# Designing a minibinder against the sulfurtransferase subunit TusC

The target is TusC from an unclassified Gilvimarinus: MSRILCVSRHAPYQTSHANDALDAVLAAGAFDQDIGLLLIDEGVWQLVTQQDAPYVGKKDLSKKLCALALYGIENIFVHEPSLQGRLLTRDSLCLDNVQLLTNKETRQLFDQYEQILSF

The starting design is a 70-residue minibinder: SSMTFLDYLIEKGYLDRTGKKYIEVNPDFLSSLSPEEVLKFFIGLLKYLNNPSARIKDMEDYFEFVKKVQ

In silico complex, binder last:
Amino acid sequence: MSRILCVSRHAPYQTSHANDALDAVLAAGAFDQDIGLLLIDEGVWQLVTQQDAPYVGKKDLSKKLCALALYGIENIFVHEPSLQGRLLTRDSLCLDNVQLLTNKETRQLFDQYEQILSF
Amino acid sequence: SSMTFLDYLIEKGYLDRTGKKYIEVNPDFLSSLSPEEVLKFFIGLLKYLNNPSARIKDMEDYFEFVKKVQ
Repeated sequence: MSRILCVSRHAPYQTSHANDALDAVLAAGAFDQDIGLLLIDEGVWQLVTQQDAPYVGKKDLSKKLCALALYGIENIFVHEPSLQGRLLTRDSLCLDNVQLLTNKETRQLFDQYEQILSF
Repeated sequence: SSMTFLDYLIEKGYLDRTGKKYIEVNPDFLSSLSPEEVLKFFIGLLKYLNNPSARIKDMEDYFEFVKKVQ
């Protein structure tokens, strides 16, 4: 069975990229596909508590993020330099069970997965 | 045939292969899909990537769905 990594690099609410990545991860959970989620670059903002945004379509991004564990998705990774460059820390994040990765650990993560889906 | 399902999705502009194991998902066509259609699309894509020689019966509905999406 191939291990698949979803890479989500866009801020919430400006485009559908963040929501689409979460939909892919949740779809994998529906049939127990081994999937990981990496939040990197502007994608780290998805884990920061957001004020309500009046975007058409979905304002359930935080609900989808909180639901990941319920669907058996426990491999959630965050690029720590992306947080640091934005003056964010683990305490800024609305999820507790994420793995903060250095640049070296992030390169190792990409080597561990057979397929990379970028959003 | 020699054309893979992945090659078909790339030709339609739904995906871009940007490296040996790297595929970029194009969000434009997803905006025209219902939530159920988006789920079906990703389930089918993930199953195909995980097992490209997967059972034809498991993939028939996905292939028909993708052919209907313009």

Binder residues 21 to 25 run alongside the target's last strand, making backbone hydrogen bonds with target Ile116 and Ser118. The binder's second helix sits near target His17 and Asp20, while its third crosses target Asp23, Ala24, Ala27 and Phe31 to reach the target's N-terminus.

All structures and binding effects here come from computer models, and none is measured. Each variant is compared with its parent, the best design up to that point.

## Asn50Lys

Asn50Lys is computed to be favorable. Near the end of the binder's third helix, asparagine touches target Met1 and hydrogen-bonds to the backbone of Ser2. Lysine also bonds to Ser2, lies against target Ile4 and Phe31, and forms a salt bridge with Asp32. A long carbon chain with a positive tip probably suits this mix of nonpolar and acidic surface. The variant becomes the parent.

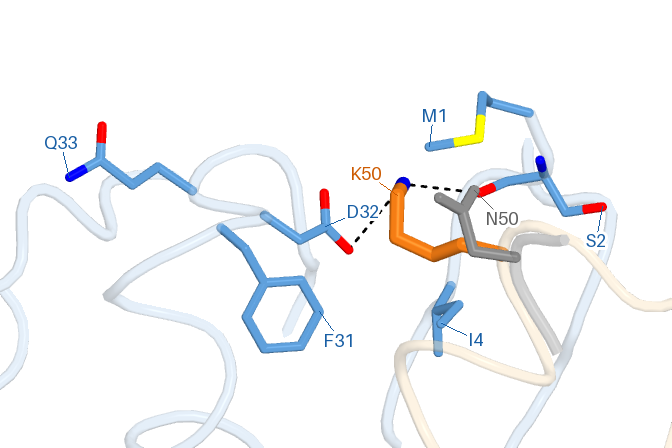
Asn50Lys near target Ser2, Ile4, Phe31 and Asp32, with the old side chain gray, the new one orange and target residues blue. Dashes in these pictures mark polar contacts in a single prediction; some don't hold up in repeat predictions, and the text doesn't count them.

## Phe42His

Phe42His is a much poorer predicted binder. The phenylalanine, in the third helix, rests against target Asp23, Ala24 and Phe119. Histidine's smaller, polar ring may fill this space badly, but its position is too uncertain for contacts to be assigned.

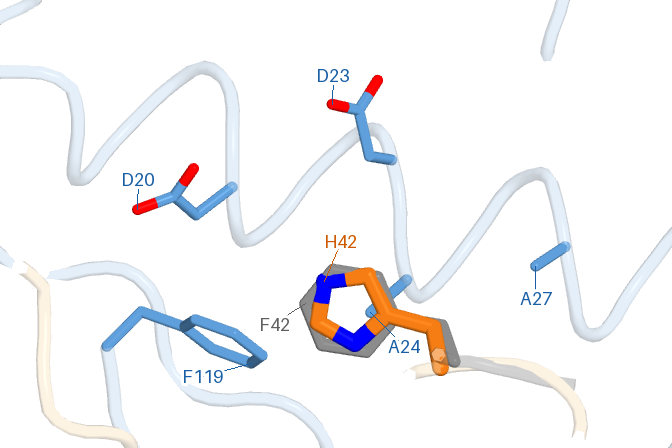
Phe42His with target Asp23, Ala24 and Phe119.

## Val25His

Val25His underperforms badly in silico. Valine, on the binder's pairing strand, contacts target Leu117 and Phe119. Histidine keeps the backbone pairing and gains a hydrogen bond to target Asp20, but leaves Leu117, and binder Leu30 loses its contact with Asp20. The new bond apparently cannot replace compact hydrophobic packing.

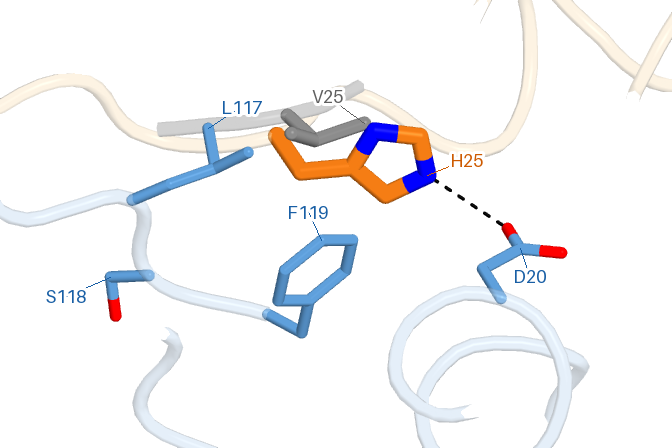
Val25His beside target Asp20, Leu117 and Phe119.

## Val38Lys

Val38Lys leaves predicted binding about the same. Valine in the third helix touches target Asp23; lysine keeps that contact and forms salt bridges with target Asp20 and Asp23. The cost of desolvating the charges and ordering a flexible chain may cancel the attraction. Val38 stays.

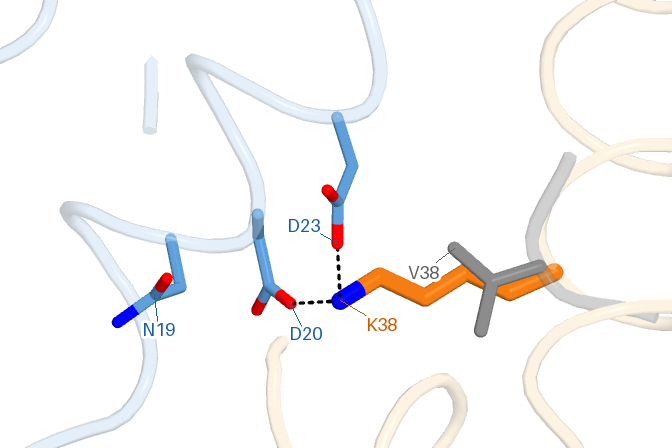
Val38Lys near target Asp20 and Asp23.

## Ile23Val and Lys50Gln

Together, Ile23Val and Lys50Gln are predicted to weaken binding. Valine preserves the strand's backbone bonds and its contact with target Leu117. Glutamine turns toward target Met1 and Gln33, giving up Ile4, Phe31 and the Asp32 salt bridge. That loss is a plausible cause, although neither substitution is tested alone.

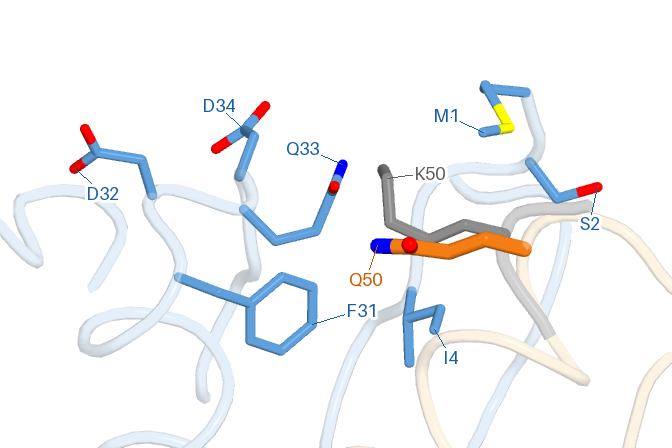
Lys50Gln among target Met1, Ile4, Phe31, Asp32 and Gln33.

## Lys47Trp

Lys47Trp is computed to be unfavorable. Lysine in the third helix lies against target Phe31, which tryptophan only grazes. Binder Ile43 also loses Phe31, and binder Leu49 loses target Gln115, suggesting that the rigid ring unsettles the helix's fit.

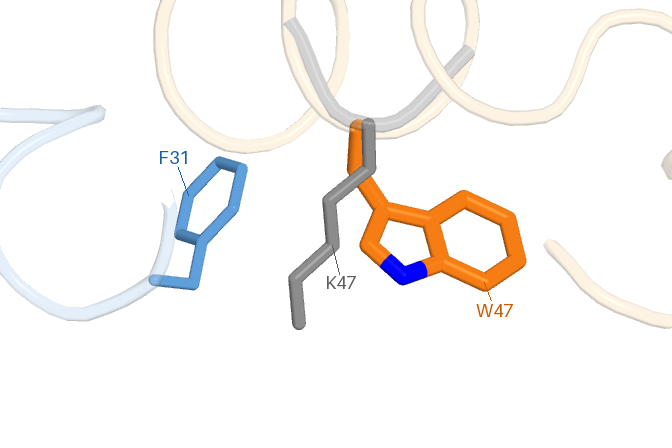
Lys47Trp next to target Phe31.

## Leu39Phe

Leu39Phe underperforms the parent in silico. Leucine in the third helix meets target Ala27, and phenylalanine reaches both Ala27 and Leu26. The contacts alone do not explain the decline.

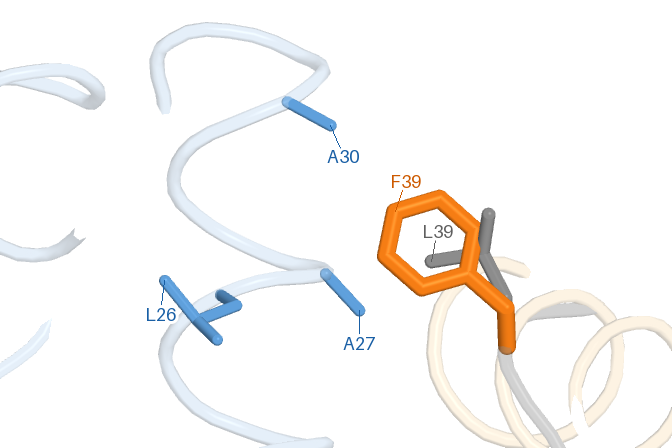
Leu39Phe near target Leu26 and Ala27.

## Lys21Tyr

Lys21Tyr is predicted to weaken binding sharply. From the loop before the pairing strand, lysine hydrogen-bonds to the backbone of target Phe110 and Tyr113, where a target helix ends. Tyrosine loses those bonds and the side-chain contact with target Ile116. Binder Tyr22 trades target Phe110 for Arg9 and Ser118. Lysine's amino group probably caps exposed carbonyls in a way the ring cannot.

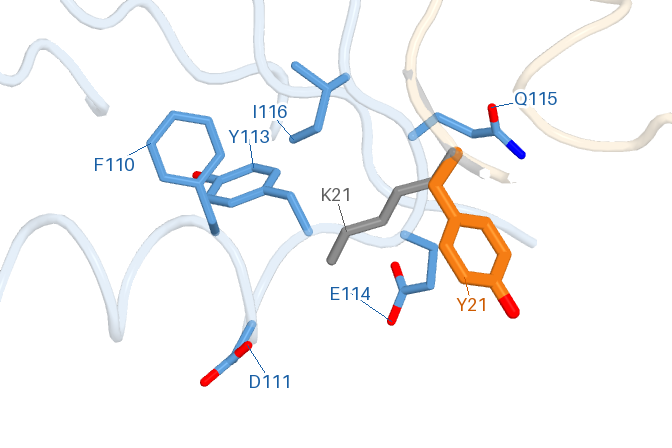
Lys21Tyr with target Phe110, Tyr113, Glu114 and Ile116.

## Pro27His and Glu37Gln

The variant with Pro27His and Glu37Gln is a better predicted binder. Proline in the second helix touches only target His17. Histidine hydrogen-bonds to target His17 and Asp20 and also contacts Phe119, a good match for a polar ring. Binder residue 37 has no lasting target contact in either form, though removing its charge could help near an acidic surface. The contacts point to His27 without isolating it, and both substitutions enter the parent.

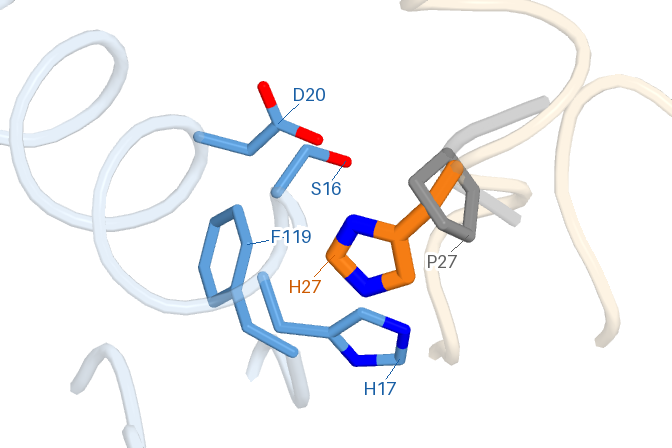
Pro27His beside target His17, Asp20 and Phe119.

## Val38Lys and Phe42Tyr

Combining Val38Lys with Phe42Tyr is computed to be unfavorable. Lysine now bridges only to target Asp20. Tyrosine hydrogen-bonds to the same aspartate but loses target Phe119, while binder Leu39 loses target Ala27. Since Val38Lys was neutral in the earlier parent, suspicion falls on the added hydroxyl, though the two may interact.

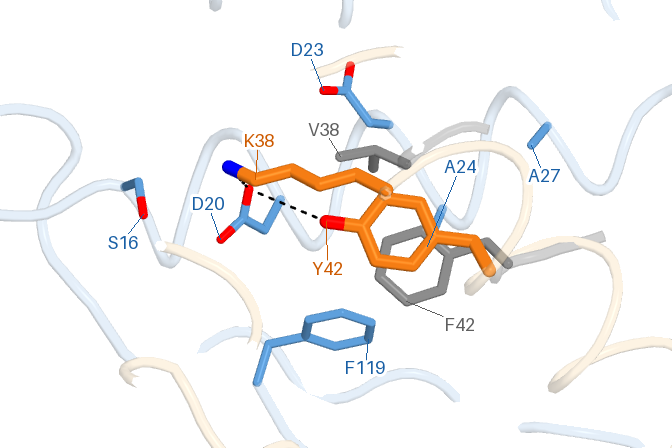
Phe42Tyr and Val38Lys with target Asp20, Asp23, Ala24 and Phe119.

## Leu30Val

Leu30Val performs much like the parent in silico. Either side chain reaches target Asp20 from the second helix, so the extra length seems unimportant. A new hydrogen bond from binder Ser31 to target Ser16 brings no clear benefit, and Leu30 is retained.

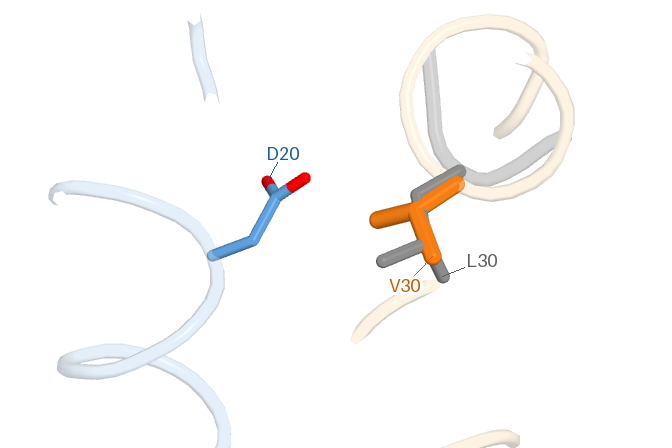
Leu30Val next to target Asp20.

## His27Ala and Lys47Ser

His27Ala with Lys47Ser gives a poorer predicted binder. Alanine loses the hydrogen bonds to target His17 and Asp20 and the contact with Phe119, while serine hardly reaches target Phe31. Both side chains appear too short, but their effects cannot be separated.

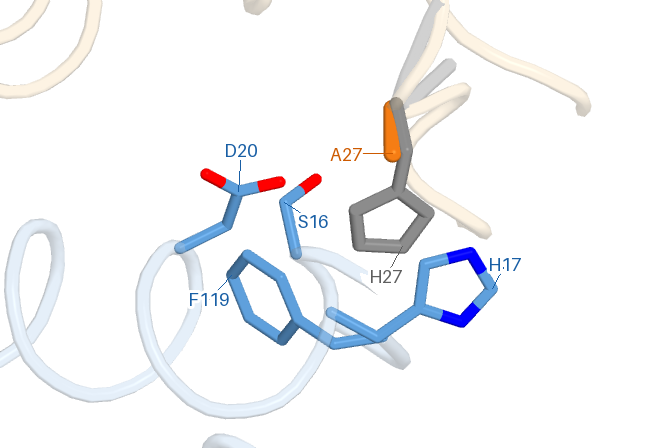
His27Ala near target Ser16, His17, Asp20 and Phe119.

## Tyr8Glu

Tyr8Glu is predicted to weaken binding. This position in the binder's first helix has no persistent target contact before or after, so the interface offers no explanation. The tyrosine may support the binder's own fold.

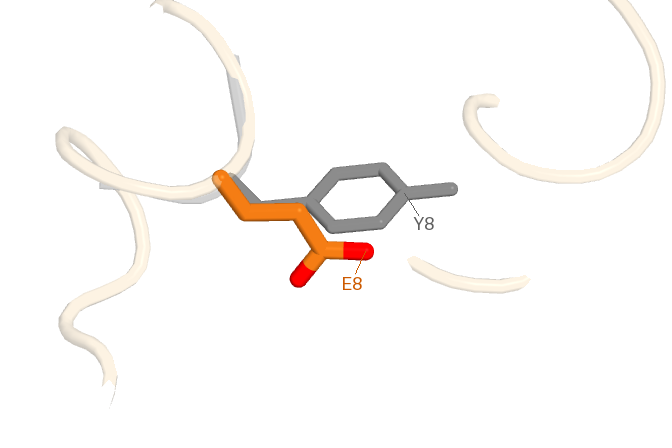
Tyr8Glu, with no target residue close enough to be drawn.

## Leu46Gln

Leu46Gln is computed to be strongly unfavorable. Leucine in the third helix sits among target Ile4, Ala28, Phe31 and Ile35. Glutamine hydrogen-bonds to the backbone of target Ala24 and Ala28 but loses Phe31 and Ile35. Burying an amide in this hydrophobic pocket probably costs more than those bonds return.

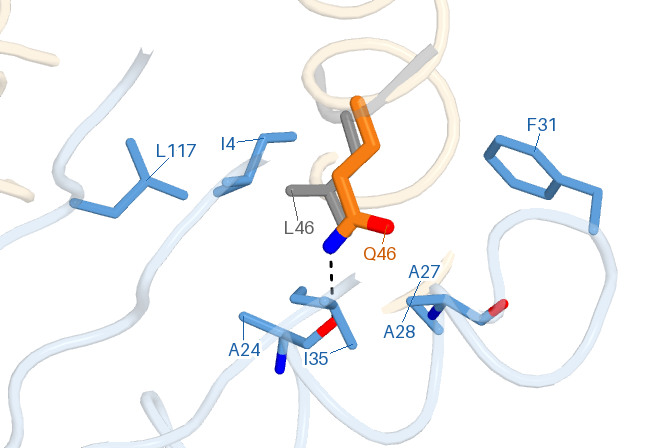
Leu46Gln among target Ile4, Ala24, Ala28, Phe31 and Ile35.

## Glu24Asp

Glu24Asp is computed to be roughly neutral. Both acids on the pairing strand only brush target Ser118, so shortening the side chain changes little. Glu24 stays.

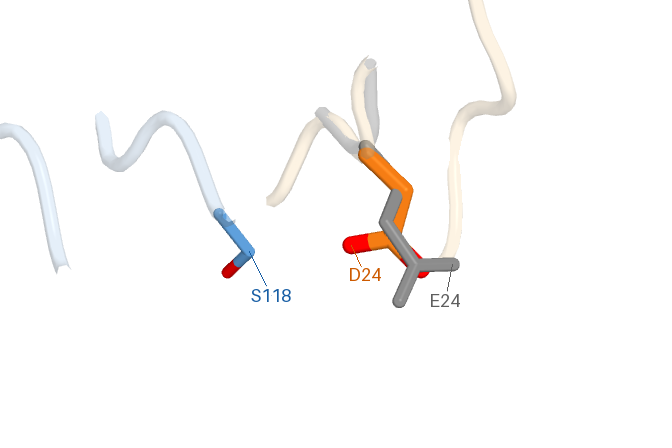
Glu24Asp beside target Ser118.

## Leu45Trp

Leu45Trp is a far poorer predicted binder. Both residues contact target Leu117 from the third helix, but with tryptophan, binder Phe42 loses target Asp23 and binder Leu46 loses target Ile4 and Phe31. Despite new hydrogen bonds elsewhere, the large ring seems to wedge its neighbors away from the target.

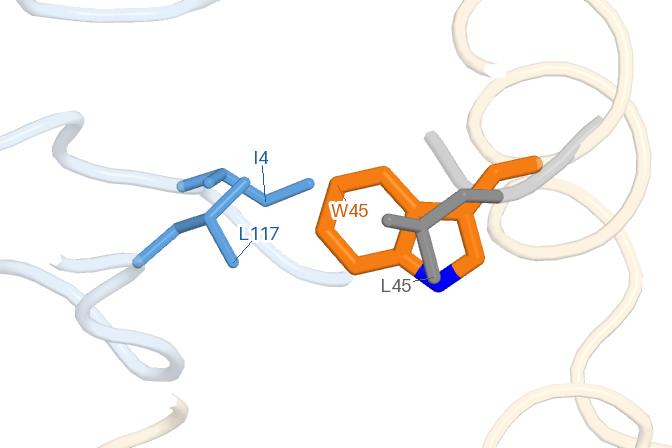
Leu45Trp near target Ile4 and Leu117.

## The final design

The best design carries Pro27His, Glu37Gln and Asn50Lys: SSMTFLDYLIEKGYLDRTGKKYIEVNHDFLSSLSPEQVLKFFIGLLKYLKNPSARIKDMEDYFEFVKKVQ

It far outperforms the starting design in silico, and its interface is modelled with confidence.

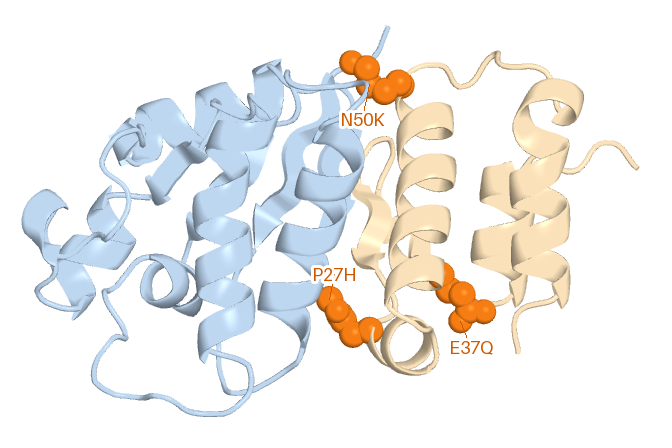
The final complex, with the target pale blue, the binder pale orange and the substituted side chains as orange spheres.

## What TusC wants from a binder

The predictions favor a strand paired with target Ile116 and Ser118, with compact, nonpolar Val25 beside it and a helix presenting Phe42, Leu45 and Leu46 to the target's hydrophobic surface. Around this core, they favor lysine at binder position 21 for the target's backbone carbonyls, at 47 to lie along target Phe31, and at 50 to reach target Asp32. Histidine at binder position 27 appears to suit target His17 and Asp20, though it was only introduced together with Gln37.

Binder positions 24, 30 and 38 tolerate the substitutions tried. The models argue against polar groups at 25, 42 and 46, aromatic replacements at 21, 39, 45 and 47, and glutamate in place of Tyr8. Extra hydrogen bonds or salt bridges are not expected to help when they come at the expense of hydrophobic packing.